Client: The target is thioredoxin from Paenibacillus: MAIQHATDQNFNQLVQGNGVTVVNFWASWCGPCRMYAPILEAFANEAEGKVSVIKVNVDENPVTSAQYSIMSIPSTLIFQNSTLKYKETGILPARTLRTLVTGEAE

The starting antibody Fv, numbered sequentially along each chain, is: VH: QVQLVQSGAEVKKPGASVKVSCKGSGYTFTIEGIHWVRQAPGQRLEWIGEIYPRDGYTRYNQKFKGRVTLTVDISASTAYMELSSLRSEDTAVYYCARIEGRKGGMSIWGQGTLVTVSS VL: DVVMTQSPLSLPVTPGEPASISCRSSQSLVAEDGKNLLNWYLQKPGQSPQLLIYGASKRFSGVPDRFSGSGSGTDFTLKISRVEAEDVGVYYCMQFKDLTDTFGQGTKVEIK

The two are predicted to dock like this:
Amino acid sequence: MAIQHATDQNFNQLVQGNGVTVVNFWASWCGPCRMYAPILEAFANEAEGKVSVIKVNVDENPVTSAQYSIMSIPSTLIFQNSTLKYKETGILPARTLRTLVTGEAE
Amino acid sequence: QVQLVQSGAEVKKPGASVKVSCKGSGYTFTIEGIHWVRQAPGQRLEWIGEIYPRDGYTRYNQKFKGRVTLTVDISASTAYMELSSLRSEDTAVYYCARIEGRKGGMSIWGQGTLVTVSS
Amino acid sequence: DVVMTQSPLSLPVTPGEPASISCRSSQSLVAEDGKNLLNWYLQKPGQSPQLLIYGASKRFSGVPDRFSGSGSGTDFTLKISRVEAEDVGVYYCMQFKDLTDTFGQGTKVEIK
Repeated sequence: MAIQHATDQNFNQLVQGNGVTVVNFWASWCGPCRMYAPILEAFANEAEGKVSVIKVNVDENPVTSAQYSIMSIPSTLIFQNSTLKYKETGILPARTLRTLVTGEAE
Repeated sequence: QVQLVQSGAEVKKPGASVKVSCKGSGYTFTIEGIHWVRQAPGQRLEWIGEIYPRDGYTRYNQKFKGRVTLTVDISASTAYMELSSLRSEDTAVYYCARIEGRKGGMSIWGQGTLVTVSS
Repeated sequence: DVVMTQSPLSLPVTPGEPASISCRSSQSLVAEDGKNLLNWYLQKPGQSPQLLIYGASKRFSGVPDRFSGSGSGTDFTLKISRVEAEDVGVYYCMQFKDLTDTFGQGTKVEIK
């Protein structure tokens, strides 16, 4: 599955339902966001069919960014069964992403 | 007032190393990335790399891979660039610069540090 | 690496006249969100560089409106509508889409 890009209008629908959704808040001018993108792409490919990965551009989606108090980017939110479980700032290694989406502590 | 103040000029022999400091003030040091850019006499600006103090993640110009190391001391609000195995062509003015928030440009620059490499 | 090519490399101007500087990239600088990841800097004689234009076309705070940037993709232009004496220096375009940021050669603007 390709990574989906959410908008202020469809974000809530995209994180609803059963399962796990990883959300990345980003902007094109953000240096660390460019470093994080290939990690997210690789993760999305390996988690295909199990985990949804979506991106939210903070310049184009201020309502969603404000709703979750996104104060710095990149930020990663992880929803499980429509409930926000984790909010992390910065670049997350692939191992951390795997751990967070399974719900298992190391 | 946001400022970046760099360490003073250095004269080095080929094969040595140099470590240039860049102290930030007037802002929260951990929020923004620090870039390093150099300019040899009469030449264009050349990007060396960047470091993000909060995460410690670095990005380097491949030209300098293996010879440059970027670090930070958060408690001192200071970034460092260390360049090893110096050559005469490394003679340049070295600048640190900070990204301007969500505008995405290097808006605050240090005064520059002249590094001269000569036998 | 993305190669940035500026023209002209030297631009003598008479005060009050316009100046135009071209910058071409070897690859498109358009990001996933449609923004151009290109900035313009000015280095005045004896000074550190200063940011003029970000995102190809937006003036940085405090930059006079006689400066304007335009272009998209691979072709970009910086214009000075009426050059003043304090505008002398070397102008650089810089791309930051690639993993290695790169500058153009610089365009030296000077009073003739």

Consultant: The structures and binding effects discussed here are all computed, and only experiments could confirm them.

Client: What happens with light-chain D33E and K35H, both in CDR-L1?

Consultant: The modelled interaction gets weaker. D33 rests against target W26 and hydrogen-bonds to target S28 and N57, while K35 forms a salt bridge with target D59. The variant has no reliable placement, but longer glutamate may overshoot those hydrogen bonds, and mostly neutral histidine is a poor salt-bridge partner.

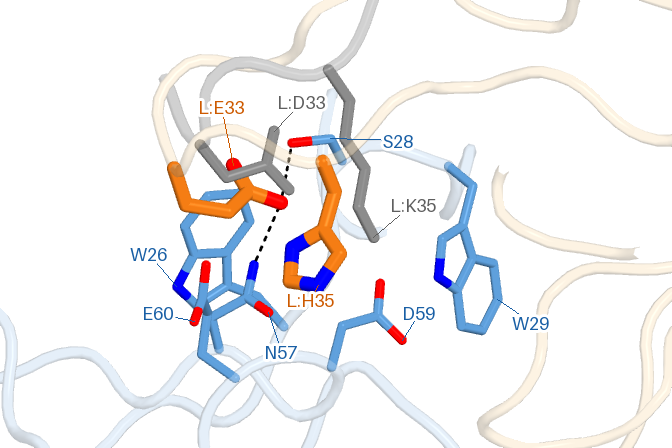
Light-chain D33E and K35H, with old side chains in gray, new ones in orange and target residues, including W26, S28, N57 and D59, in blue. These views use one predicted model apiece and draw its polar contacts as dashes; the text goes by what most predictions agree on, which may be fewer bonds.

Client: And heavy-chain R59E, in CDR-H2?

Consultant: It weakens the modelled interaction. R59 lies against target M35 and near the like charge of target R34, so reversing its charge might seem helpful. Losing the methionine contact may cost more, but the variant's position is too uncertain to tell.

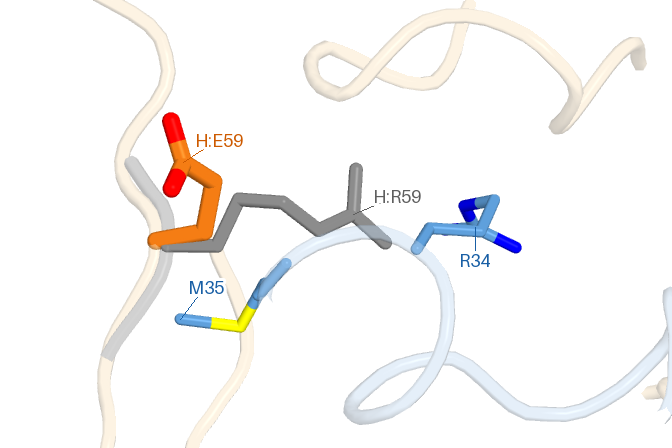
Heavy-chain R59E beside target R34 and M35.

Client: What about light-chain F96Q, in CDR-L3?

Consultant: The modelled interaction stays about the same, and the change is not kept. Glutamine loses the ring's contact with target W29 but retains the backbone hydrogen bond to target R34. That suggests the ring contributes little here.

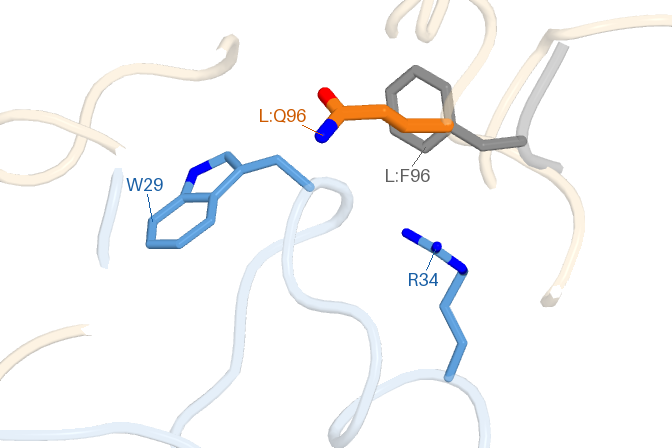
Light-chain F96Q with target W29 and R34.

Client: How does heavy-chain Y57W fare with light-chain L37K?

Consultant: Together they make the modelled interaction weaker. Y57, in CDR-H2, touches target M35 and I91 and hydrogen-bonds to the latter's backbone; L37, in CDR-L1, meets target S28. No dependable arrangement emerges. Tryptophan's bulk or lysine's charge could be responsible.

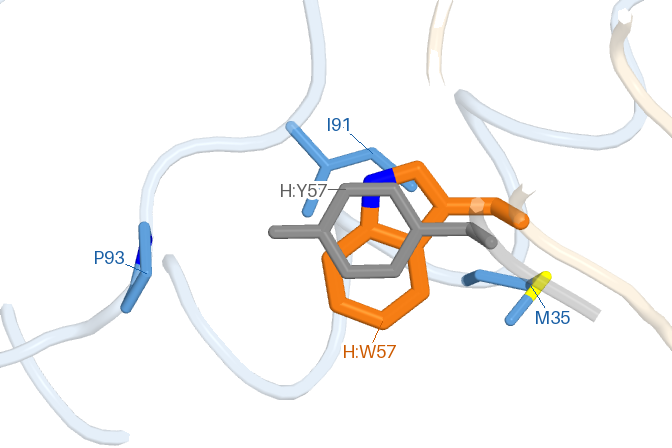
Heavy-chain Y57W near target M35, I91 and P93.

Client: Suppose the step is light-chain A31I with F96Y?

Consultant: The modelled interaction weakens. A31, in CDR-L1, only grazes target S28, while F96 contacts target W29 and R34. Both replacements are larger, so crowding is plausible, although the new contacts cannot be established.

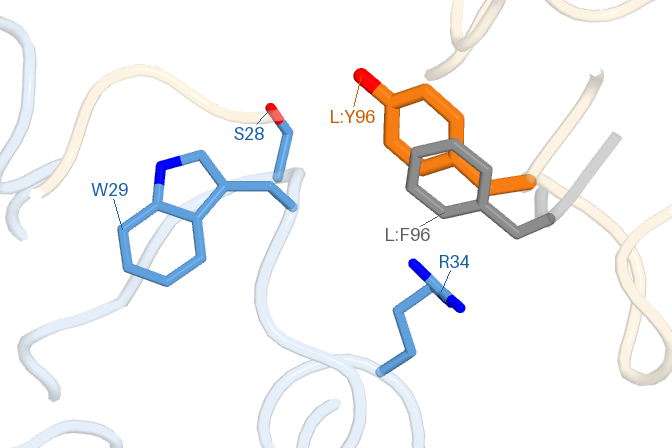
Light-chain F96Y alongside target S28, W29 and R34.

Client: What comes of heavy-chain R54S plus light-chain E32L and L37S?

Consultant: A weaker modelled interaction. R54, in CDR-H2, hydrogen-bonds to target S72, and L37 touches target S28. E32, in CDR-L1, contacts target W26, hydrogen-bonds to target H5 and pairs with the charge of target K55. Leucine can make neither polar link, but with three changes and an unsettled placement, no single cause stands out.

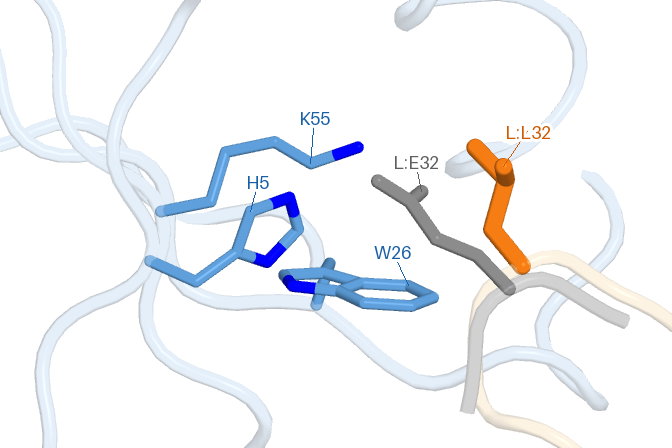
Light-chain E32L laid onto the earlier design's pose, with target H5, W26 and K55.

Client: And heavy-chain G33L, D55Q and G104A, one in each heavy-chain CDR?

Consultant: The modelled interaction gets stronger, and all three carry forward in the best design so far. G33 has no lasting contact, whereas leucine lies against target G31, P32 and M35, a largely nonpolar patch. D55 only brushes target G90 and I91; glutamine rests on that isoleucine and hydrogen-bonds to its backbone. G104 skims target W29, and alanine has no steady partner. Heavy-chain E50 also gains a salt bridge with target R34, and both it and heavy-chain Y52 now meet target M35. Fuller packing and the new polar links probably help, though no change is isolated.

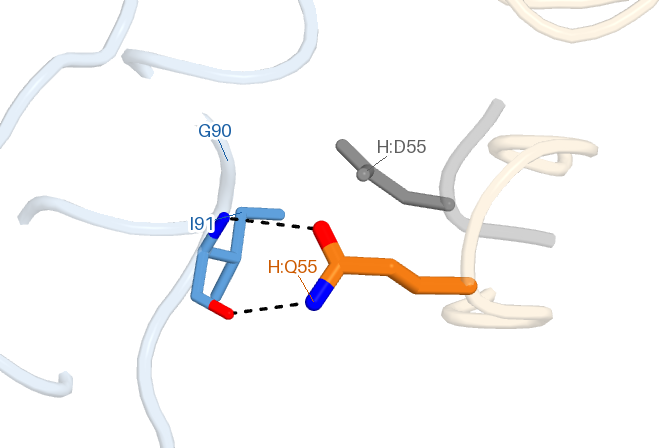
Heavy-chain D55Q beside target G90 and I91.

Client: From there, what do heavy-chain Y52F and light-chain D33T do?

Consultant: They leave the modelled interaction much weaker. Y52, in CDR-H2, covers target P32, M35 and I91, while D33 hydrogen-bonds to target S28 and N57. Phenylalanine lacks the hydroxyl and threonine the carboxylate. Either loss could matter, and the variant cannot be placed reliably.

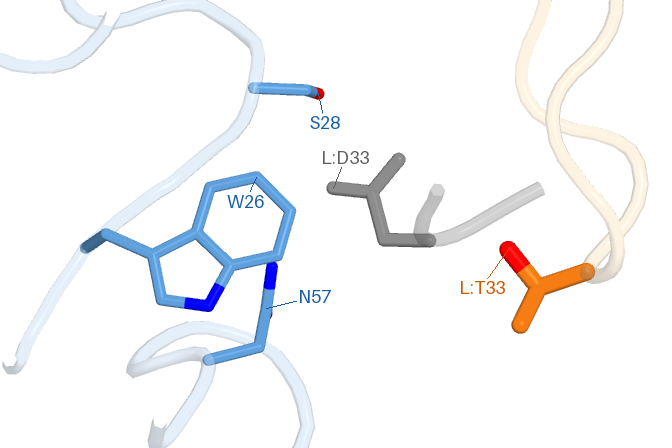
Light-chain D33T overlaid on the earlier design's pose, with target W26, S28 and N57.

Client: How about light-chain E32R and K35N?

Consultant: The modelled interaction is weaker than for the best design so far. E32 forms a salt bridge with target K55, despite lying near the like charge of target E41, and K35 forms one with target D59. The new geometry is uncertain, but giving up both complementary charges is a likely cost.

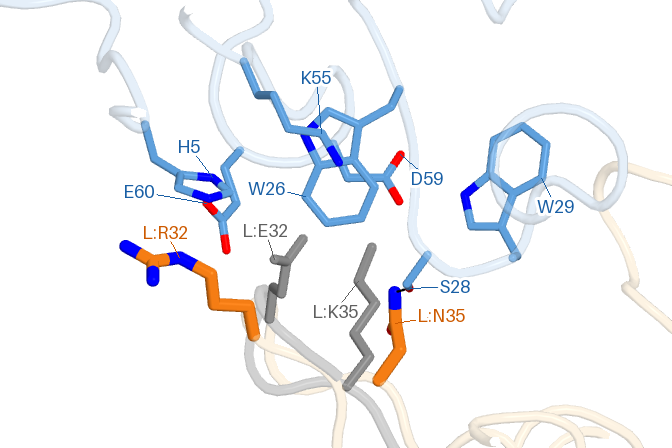
Light-chain E32R and K35N near target H5, W26, K55 and D59.

Client: What if heavy-chain Y52M accompanies light-chain D33T?

Consultant: The modelled interaction weakens greatly, with no trustworthy arrangement. Flexible methionine may not replace the ring against target P32, M35 and I91, and threonine may disrupt the hydrogen bonds to target S28 and N57. Both steps containing D33T also alter Y52, so their effects remain entangled.

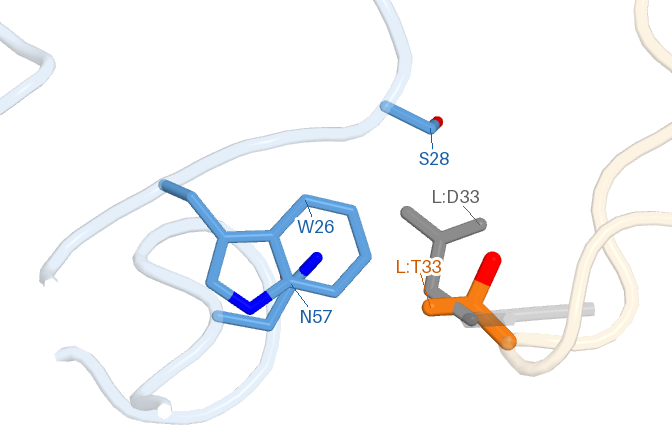
Light-chain D33T with target W26, S28 and N57, superimposed on the earlier design's pose.

Client: And heavy-chain Y52V with Q55F?

Consultant: This pair makes the modelled interaction far weaker. Where the variant sits is unclear, but valine is probably too small to span target P32, M35 and I91 as tyrosine does. Phenylalanine's side chain also cannot reproduce glutamine's hydrogen bond to the target I91 backbone.

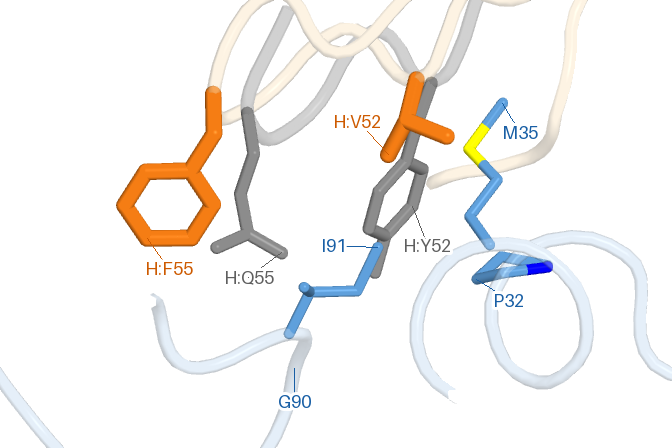
Heavy-chain Y52V and Q55F laid onto the earlier design's pose, with target P32, M35, G90 and I91.

Client: What follows from heavy-chain Y52R and light-chain F96M?

Consultant: A much weaker modelled interaction, without a dependable placement. Arginine would bring a charge to the nonpolar target residues P32, M35 and I91, which plausibly suit tyrosine better. F96 lies against target R34 and bonds to it through the backbone, so its replacement may contribute too.

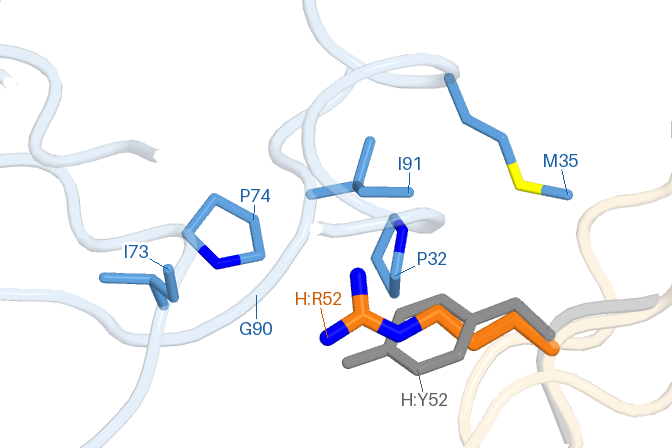
Heavy-chain Y52R overlaid on the earlier design's pose, near target P32, M35, I73 and I91.

Client: What does heavy-chain I99E do, in CDR-H3?

Consultant: The modelled interaction becomes much stronger, and the change joins the best design so far. Isoleucine has no steady target contact, while glutamate forms a salt bridge with target R34. That pairing probably drives the gain, even though heavy-chain E50 loses its own bridge to the same arginine. Elsewhere, light-chain D33 replaces light-chain L37 in packing against target S28, and heavy-chain R54 loses a hydrogen bond to the target T89 backbone.

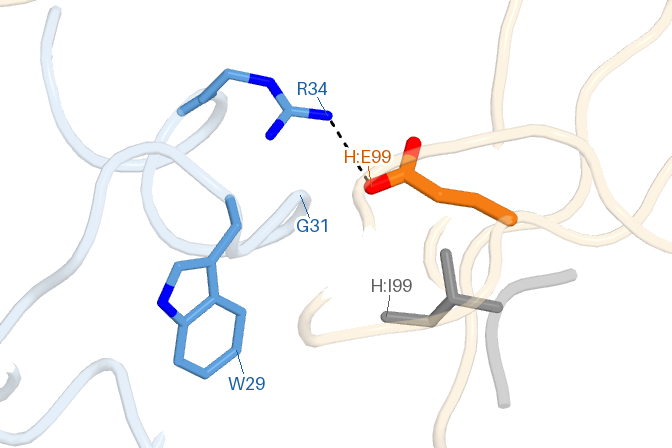
Heavy-chain I99E with target W29, G31 and R34.

Client: And heavy-chain R102S, in the same loop?

Consultant: That weakens the modelled interaction. Arginine lies along target W29 and forms a salt bridge with target D59, whereas serine hardly reaches the tryptophan. Heavy-chain R54 gains contact with target T89, but light-chain D33 loses its packing against target S28. Arginine's length and charge both seem useful.

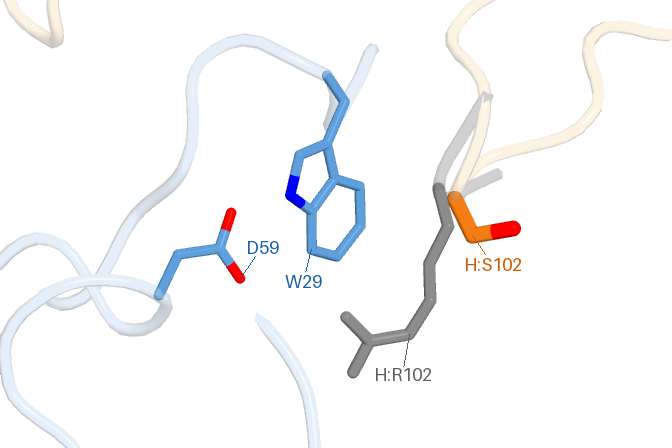
Heavy-chain R102S beside target W29 and D59.

Client: How do heavy-chain E32F, in CDR-H1, and light-chain K97L, in CDR-L3, turn out?

Consultant: The modelled interaction gets weaker. Neither position touches the target consistently, before or after, so the contacts do not explain this result.

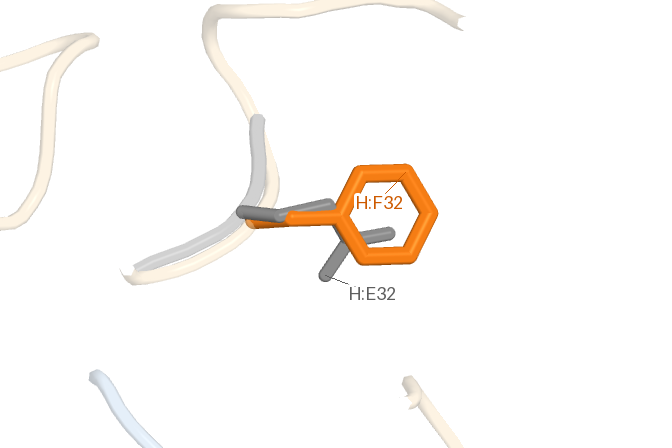
Heavy-chain E32F, with no target residue close enough to be drawn.

Client: What about heavy-chain Y57V with G101D?

Consultant: The modelled interaction strengthens, and both changes are kept. At this stage Y57 rests only on target I91, while valine meets target M35 as well. In CDR-H3, position 101 just grazes target W29 as either glycine or aspartate. A compact hydrophobic residue at 57 may fit the patch better, but the pair shares the credit.

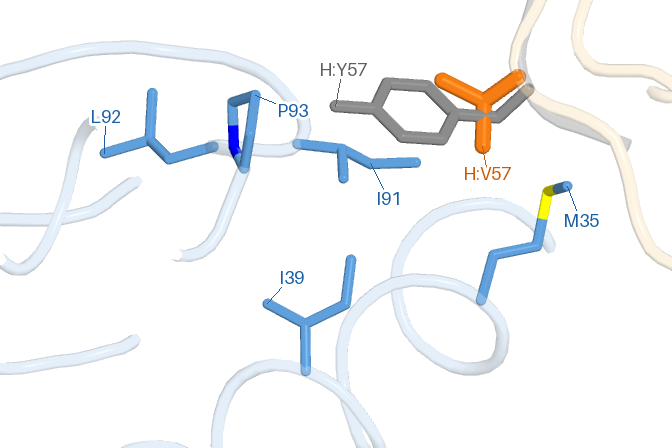
Heavy-chain Y57V among target M35, I39, I91, L92 and P93.

Client: And heavy-chain T58A with light-chain N36D and F96I?

Consultant: The modelled interaction is essentially unchanged, so none is kept. Position 58, in CDR-H2, still only brushes target M35, and position 36, in CDR-L1, still lacks a steady partner. Isoleucine gives up most of phenylalanine's contact with target R34, and heavy-chain Y52 loses target M35. Possibly in compensation, light-chain K35 pairs with target D59 and light-chain L37 meets target S28.

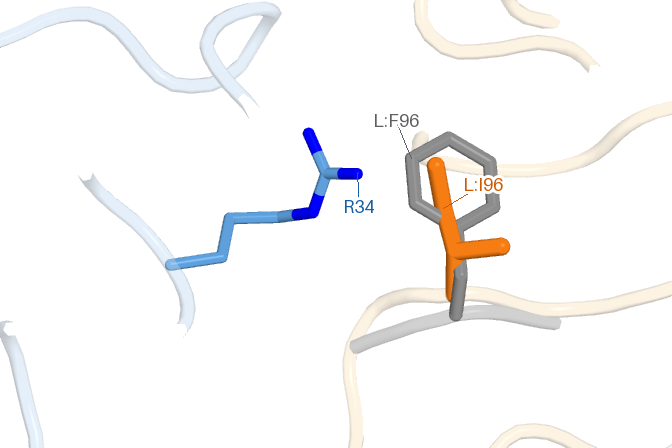
Light-chain F96I next to target R34.

Client: What is the effect of heavy-chain Y52T with light-chain D33N and F96W?

Consultant: The modelled interaction is weaker, and the antibody sits differently. Position 52 leaves target P32, M35 and I91 for target T99 and L100. Position 33 trades target W26, S28 and N57 for target A42, and position 96 moves from target R34 to target R95 and R98. The changes may remove anchors that hold the earlier arrangement.

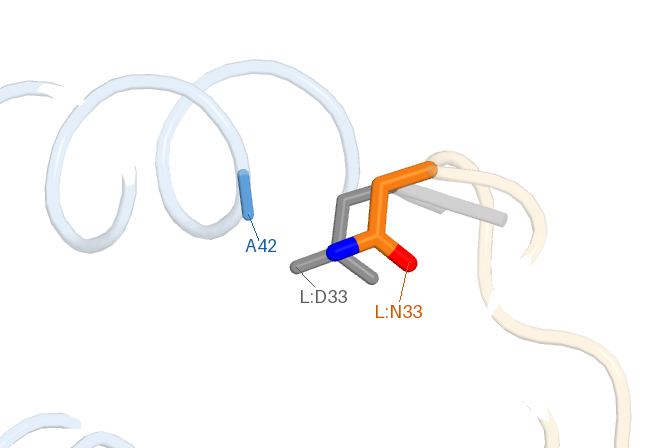
Light-chain D33N near target A42, with the old binder laid onto the new pose.

Client: Which design comes out best overall?

Consultant: The one carrying heavy-chain G33L, D55Q, Y57V, I99E, G101D and G104A, with the light chain unchanged. Its modelled interaction is far stronger than the starting design's, and its interface is predicted with confidence.

Its sequence is: VH: QVQLVQSGAEVKKPGASVKVSCKGSGYTFTIELIHWVRQAPGQRLEWIGEIYPRQGVTRYNQKFKGRVTLTVDISASTAYMELSSLRSEDTAVYYCAREEDRKAGMSIWGQGTLVTVSS VL: DVVMTQSPLSLPVTPGEPASISCRSSQSLVAEDGKNLLNWYLQKPGQSPQLLIYGASKRFSGVPDRFSGSGSGTDFTLKISRVEAEDVGVYYCMQFKDLTDTFGQGTKVEIK

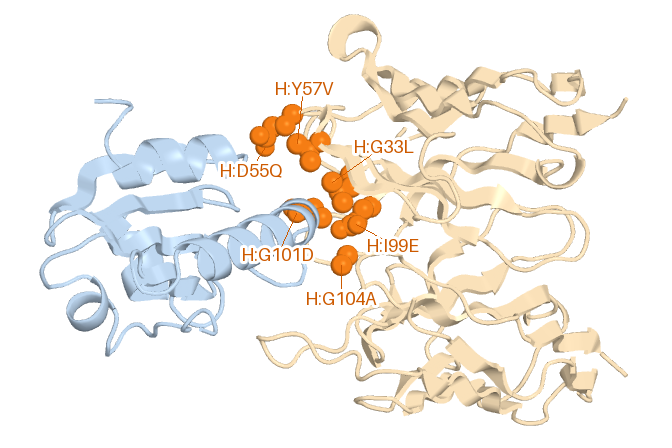
The whole final complex, with the target in pale blue, the binder in pale orange and side chains that differ from the start as orange spheres.

Client: So what does this target want from a binder?

Consultant: The predictions favor an acidic side chain at heavy-chain 99, facing target R34, which is the one gain traceable to a single change. They also favor hydrophobic cover over target P32, M35 and I91, supplied by heavy-chain L33, Y52 and a compact V57, with heavy-chain Q55 hydrogen-bonding to the target I91 backbone. A long, positive heavy-chain R102 suits target W29. Light-chain E32 offers a negative charge to target K55, and light-chain D33 offers short hydrogen-bonding reach to target S28 and N57. Light-chain 96 appears more tolerant.

The predictions argue against shrinking heavy-chain R102 to serine, making heavy-chain R59 acidic, or replacing heavy-chain Y52 or light-chain E32 or D33. Every step altering one of those last three weakens the modelled interaction, although each includes other changes, so their individual importance remains an inference.